Nanobody changes against a Capsulimonas PadR regulator

This site on a PadR family transcriptional regulator from Capsulimonas asks a binder to handle opposite charges and aromatic rings at close quarters. The target presents Y48, R52, E55 and Q56 on a helix, W64 and K74 on strands, and D72 on a loop. All structures and binding effects described here are computed predictions, not measurements.

Target sequence: MRRELPSGDLPALVLAVLSKGPSYGYAIAREVEALSDQALHMREGSLYPALRVLEQDGLIIGQWAPQTKGADRKVYTLTEAGRKEMVRRTQELRDYATVIHTVLGRIGDAQTA

Starting nanobody: EVQLVESGGGLVQTGDSLRLSCAASGSTFGIYMMAWFRQAPGKQRELVARVLSSGRTNYADFAKVRFTISRDTAKQTVYLQMSSLRPEDTAVYYCAVELDYKGYWGQGTQVTVSS

Predicted starting complex, target first:
Amino acid sequence: MRRELPSGDLPALVLAVLSKGPSYGYAIAREVEALSDQALHMREGSLYPALRVLEQDGLIIGQWAPQTKGADRKVYTLTEAGRKEMVRRTQELRDYATVIHTVLGRIGDAQTA
Amino acid sequence: EVQLVESGGGLVQTGDSLRLSCAASGSTFGIYMMAWFRQAPGKQRELVARVLSSGRTNYADFAKVRFTISRDTAKQTVYLQMSSLRPEDTAVYYCAVELDYKGYWGQGTQVTVSS
């Protein structure tokens, strides 16, 4: 079952994808969906506002592609400040996931018999 | 729908200063970014400088010392102050804005810097 990515977790995943190289909005969303085996869904209505906030905070830089025929694309790259923030936020998410996994495992162990 | 009109280009000599202007008109409420790009003959169009609605600016390395971008929100106009111009600054300079997550471009203004 696909889940919409919570808005609080989305920026950390965006930064993590961009730590692997420059990318654009659609490609970022597809990468998260692929890495999660389609368990997560990143909506455009959540993604693009998050990209804008990250850009305004100086964590990423978006640059419009050179003029060509067809639709323009905005390519994002991670800044030095963005890389530091990526490390911090992804560690917080990993720590939280570990705590939740531990709690649910202990409840499950106590109930199996 | 936004229309962009660049002005201020022309022929100048090495060492001169020049100020480019770009006025946005039409449906201009909520313009997020205003920027200058340039394209020299046979080269790809490249960012010179940009300014976000937050006031945050970014410059290409070649522009950091010699060029200044500024924005007049009341006039919906972006400026590029260029100083200490060099022949390699010769290019068509394009204004760009981002509105509603879409990019819009002006037609460009020629800057030619002679030796």

Numbering is sequential along each chain, with no antibody scheme applied. Every change is in the binder and is made on the running best.

Mutant G103L changes a CDR3 glycine that only grazes target W64. Predicted binding is enhanced. The leucine packs against target W64 and D72, probably supplying nonpolar surface that glycine lacks, and binder S53 gains a hydrogen bond to target Q56. G103L is carried forward.

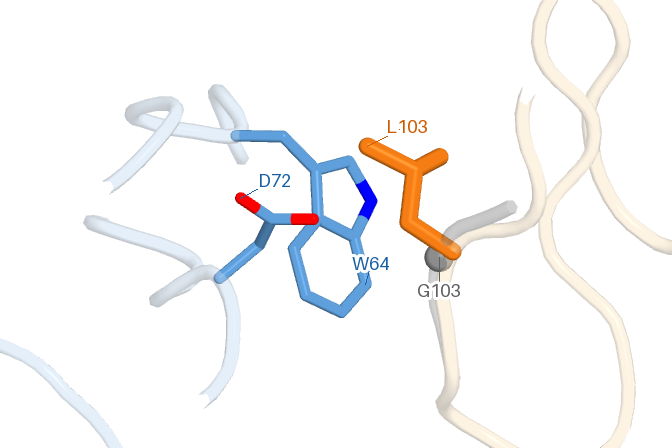
G103L beside target W64 and D72, with the old side chain gray, the new one orange and target residues blue. These views use one predicted model apiece and draw its polar contacts as dashes; the description keeps to bonds found in a majority of the models.

Y101A removes a CDR3 ring that rests against target Y48 and R52. My read of the prediction is that there is probably no real difference in affinity. Alanine still touches Y48, while its R52 contact and binder E98's salt bridge to R52 are lost, so both seem dispensable. The running best stays.

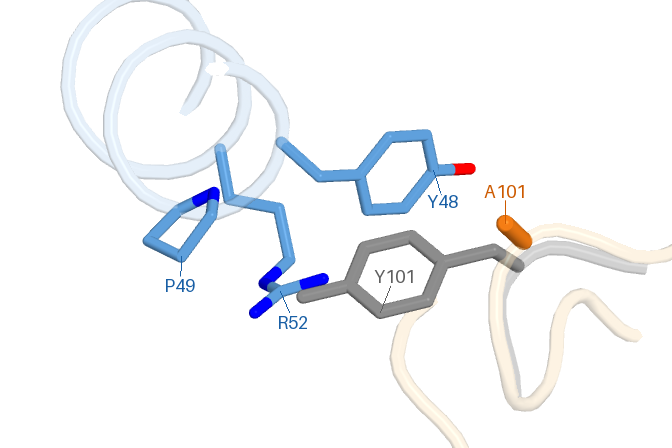
Y101A with target Y48, P49 and R52.

R50S and E98Y come together. In CDR2, R50 forms a salt bridge with target E55 and hydrogen-bonds to the G62 backbone. In CDR3, E98 pairs with target R52 and K74 and hydrogen-bonds to W64. This mutant is predicted to bind far more weakly than the running best. It has no reliable pose, plausibly because charge pairs are removed, though the two changes cannot be separated here.

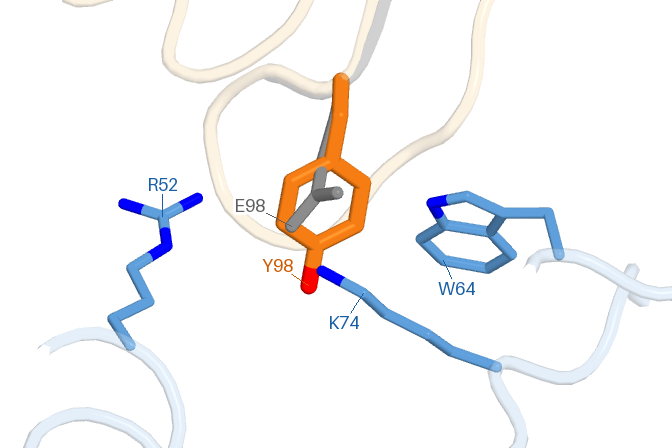
E98Y, with the mutant laid onto the earlier design's pose, near target R52, W64 and K74.

K102R changes a CDR3 lysine that brushes target W64. With it in place, the binder appears to match the running best in predicted affinity. Arginine keeps the charge and is just as peripheral, and binder W105 loses a contact with target P66 at no evident cost. The change is not kept.

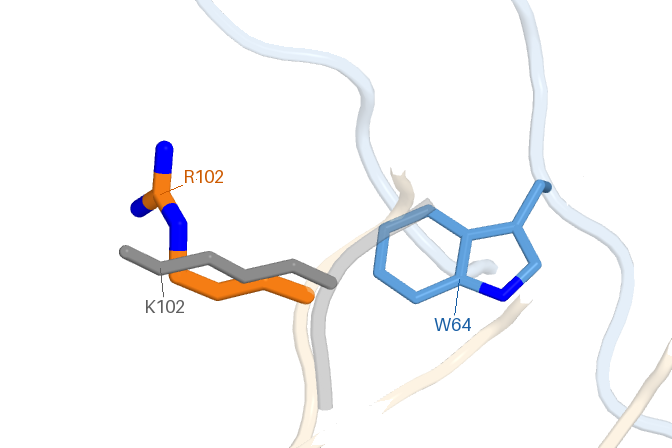
K102R beside target W64.

E98Y alone replaces the glutamate that engages target R52, W64 and K74. Per the model, it probably lowers affinity sharply. No dependable pose emerges, so this change suffices to disrupt the modelled complex. Tyrosine likely suits the spot poorly because it is bulky and cannot balance K74's charge.

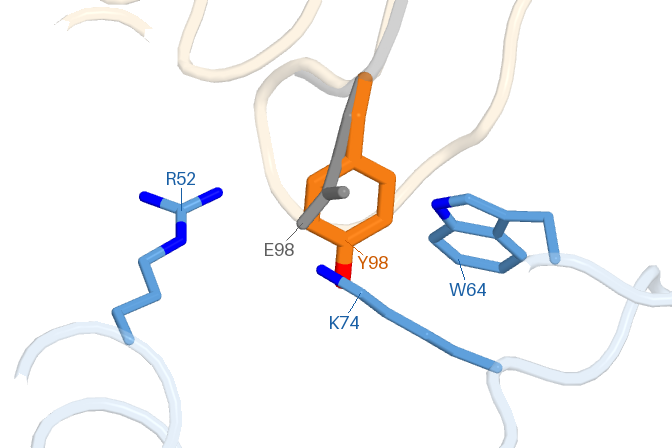
E98Y, overlaid on the earlier design's pose, with target R52, W64 and K74.

Mutant S54N with Y101T changes a CDR2 serine lying against target Q56 and the tyrosine on target Y48 and R52. Predicted binding improves. N54 adds a hydrogen bond to the Q56 backbone, while T101 keeps only Y48. Binder E98 loses its bridge to target R52, and binder R45 and W105 leave target P66. The new hydrogen bond may explain the gain, but neither change is isolated. Both are carried forward.

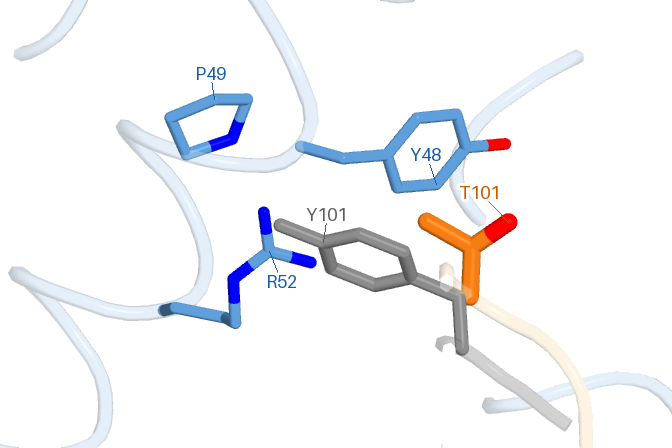
Y101T with target Y48, P49 and R52.

L52P and L103M replace the CDR2 leucine on target E55 and Q56 and the CDR3 leucine on target W64 and D72. I read the prediction as a probable large loss in affinity. The model cannot place this mutant with confidence. Proline may distort CDR2, or flexible methionine may pack less well, and the pair does not tell us which.

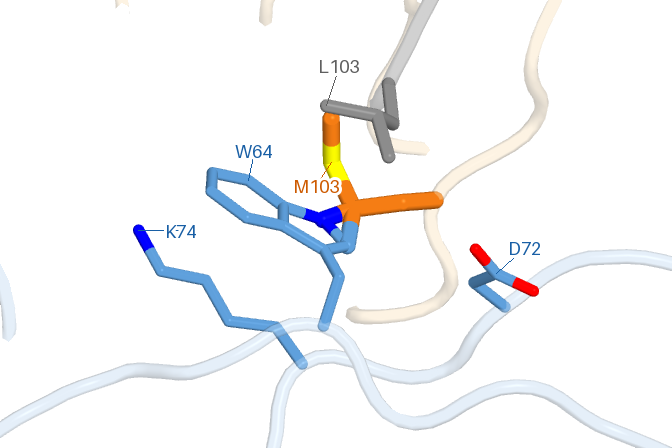
L103M with target W64, D72 and K74.

L103Y puts a phenol in place of the leucine packed against target W64 and D72. This binder is expected to bind much more weakly than the running best. Tyrosine keeps W64 but loses D72. Binder M33, T101 and W105 lose their contacts with target W64, Y48 and D72 respectively, while binder N58 reaches target I61. The ring seems to shift the whole binder.

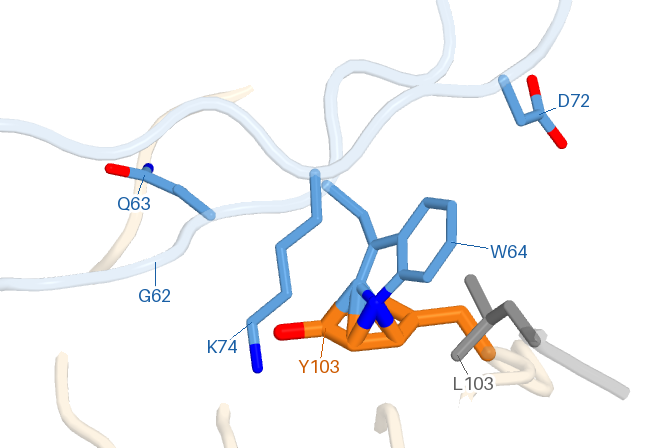
L103Y with target G62, Q63, W64, D72 and K74.

Y32D changes a CDR1 tyrosine that lies across target R52, E55 and Q56 and hydrogen-bonds to E55. The mutant appears to underperform the running best in predicted binding. Aspartate makes a salt bridge with R52 but abandons E55 and Q56. Binder M33 also leaves target W64, and binder L52 leaves target Q56. The charge pair apparently cannot replace the ring's broad coverage.

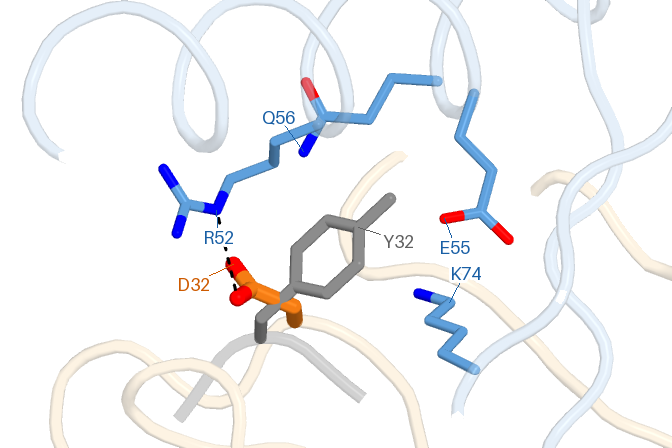
Y32D with target R52, E55, Q56 and K74.

Y32L swaps the same tyrosine, spanning target R52, E55 and Q56, for an aliphatic side chain. Per the model, this probably lowers affinity. Leucine packs only on R52, which suggests that hydrophobicity is insufficient without tyrosine's reach and hydroxyl.

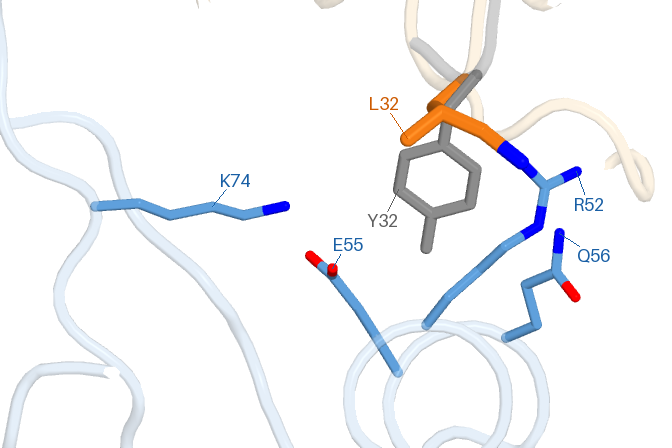
Y32L with target R52, E55, Q56 and K74.

Mutant M33I with N54Y changes the CDR1 methionine on target W64 and the asparagine bonded to the target Q56 backbone. Predicted binding is greatly diminished. I33 leaves W64 and only skims target E55 and K74. Y54 packs on Q56, as binder R56 now does, but makes no hydrogen bond. Either change could be responsible.

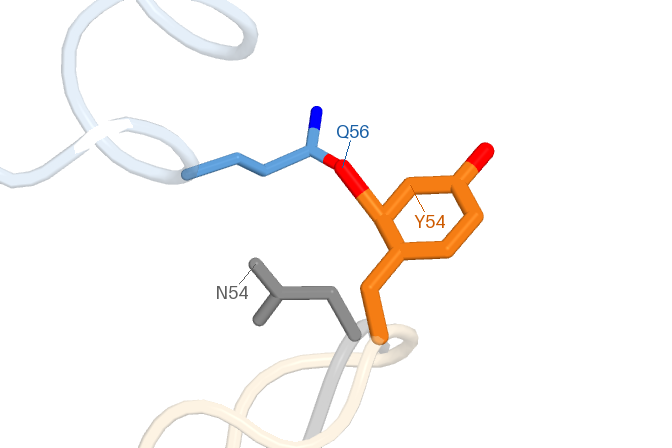
N54Y beside target Q56.

Y32W and L103G enlarge the ring on target R52, E55 and Q56 and remove the leucine from target W64 and D72. The prediction reads as a probable steep loss in affinity. No credible pose is found. Glycine undoes an earlier gain and tryptophan lacks the hydroxyl that bonds to E55, but their shares are unknown.

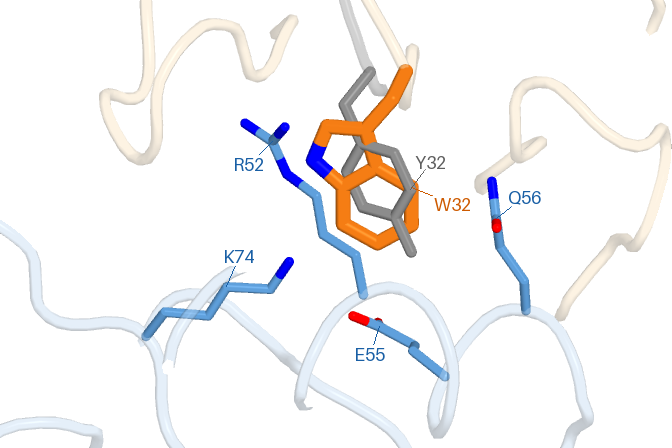
Y32W with target R52, E55, Q56 and K74.

L103W sets an indole where leucine meets target W64 and D72. This binder is predicted to bind more weakly than the running best. Tryptophan keeps both contacts, but binder T101 leaves target Y48 and binder R50 moves away from the like charge of target K74. The larger tryptophan costs less than tyrosine does, so size alone is no explanation, and shape probably matters.

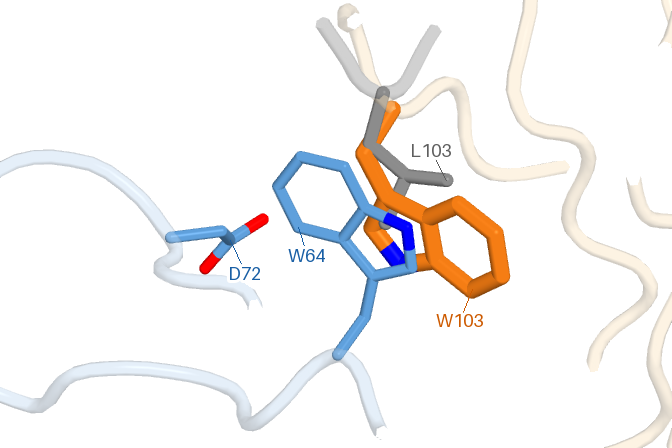
L103W with target W64 and D72.

N54Q lengthens the amide that packs on target Q56 and bonds to its backbone. With this change, the binder appears to equal the running best in modelled affinity. Q54 still packs on Q56 and hydrogen-bonds to it, now using its own backbone, and binder R56 also packs there. Either amide seems acceptable, and N54 stays.

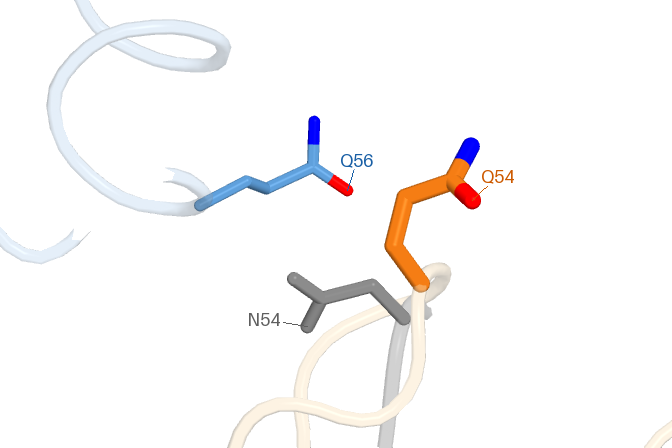
N54Q beside target Q56.

Y32S and S53G trim the tyrosine on target R52, E55 and Q56 and the CDR2 serine bonded to Q56. Per the model, they probably reduce affinity. S32 hardly reaches R52, and G53 makes no stable contact. Binder R56 gains a bond to the target D57 backbone, while binder E98 sits near the like charge of target E55. The result fits the other Y32 replacements, though S53G may contribute.

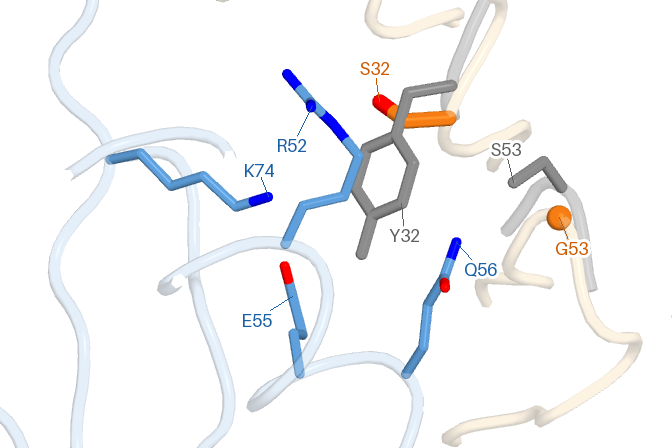
Y32S and S53G with target R52, E55, Q56 and K74.

Mutant L52I with L103Y changes the leucine on target E55 and Q56 and the one on target W64 and D72. Predicted binding falls steeply. The pose is too uncertain to read contacts from. L103Y alone gives a large predicted loss, so little can be said about L52I.

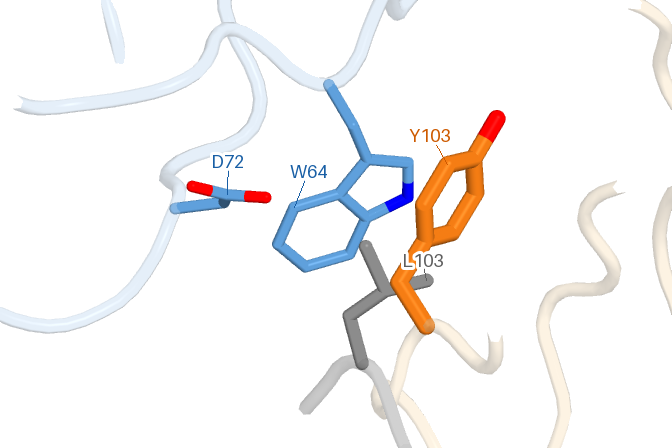
L103Y with target W64 and D72.

M33E puts a negative charge in place of the methionine resting on target W64. My read of the prediction is a probable gain in affinity. E33 gives up W64 and forms a salt bridge with target K74, which apparently outweighs its closeness to the like-charged target E55. M33E is carried forward.

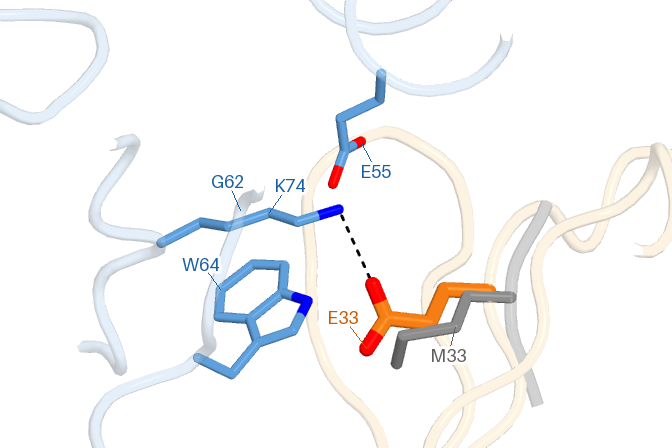
M33E with target E55, G62, W64 and K74.

S53T adds a methyl to the serine that hydrogen-bonds to target Q56. This binder is predicted to bind about as strongly as the running best. Threonine keeps the bond, and its methyl seems to add nothing, so S53 stays.

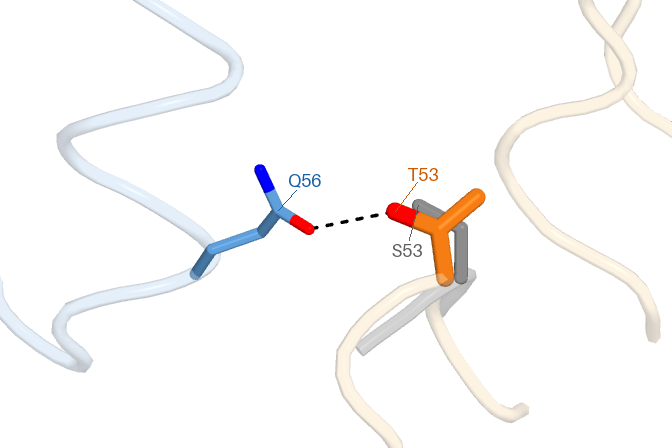
S53T beside target Q56.

The overall best carries M33E, S54N, Y101T and G103L. Its predicted binding is far better than that of the start, with moderate confidence in the modelled interface.

Final nanobody: EVQLVESGGGLVQTGDSLRLSCAASGSTFGIYEMAWFRQAPGKQRELVARVLSNGRTNYADFAKVRFTISRDTAKQTVYLQMSSLRPEDTAVYYCAVELDTKLYWGQGTQVTVSS

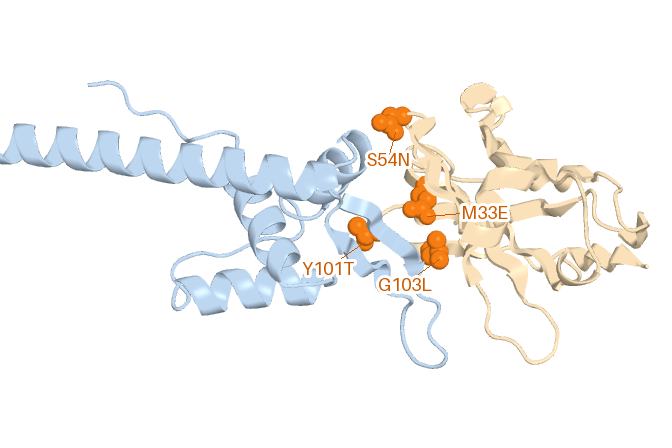
The whole final complex, with the target pale blue, the binder pale orange and side chains that differ from the start as orange spheres.

For this target, the predictions favor acidic side chains at binder positions 33 and 98 facing target K74, with E98 also bonded to target W64. They favor leucine at 103 against W64, and tyrosine at 32 across target R52, E55 and Q56. Along target Q56, a small hydroxyl residue fits at binder 53 and an amide at 54. Binder R50 pairs with target E55, L52 packs on the helix, R56 bonds to the target Q56 backbone and W105 to target D72, although no single change tests any of these. Binder 101 tolerates small side chains, and 102 takes lysine or arginine. The predictions argue against tyrosine at 98, glycine or the large aromatics tyrosine and tryptophan at 103, and shorter replacements for Y32, even one that gains a salt bridge.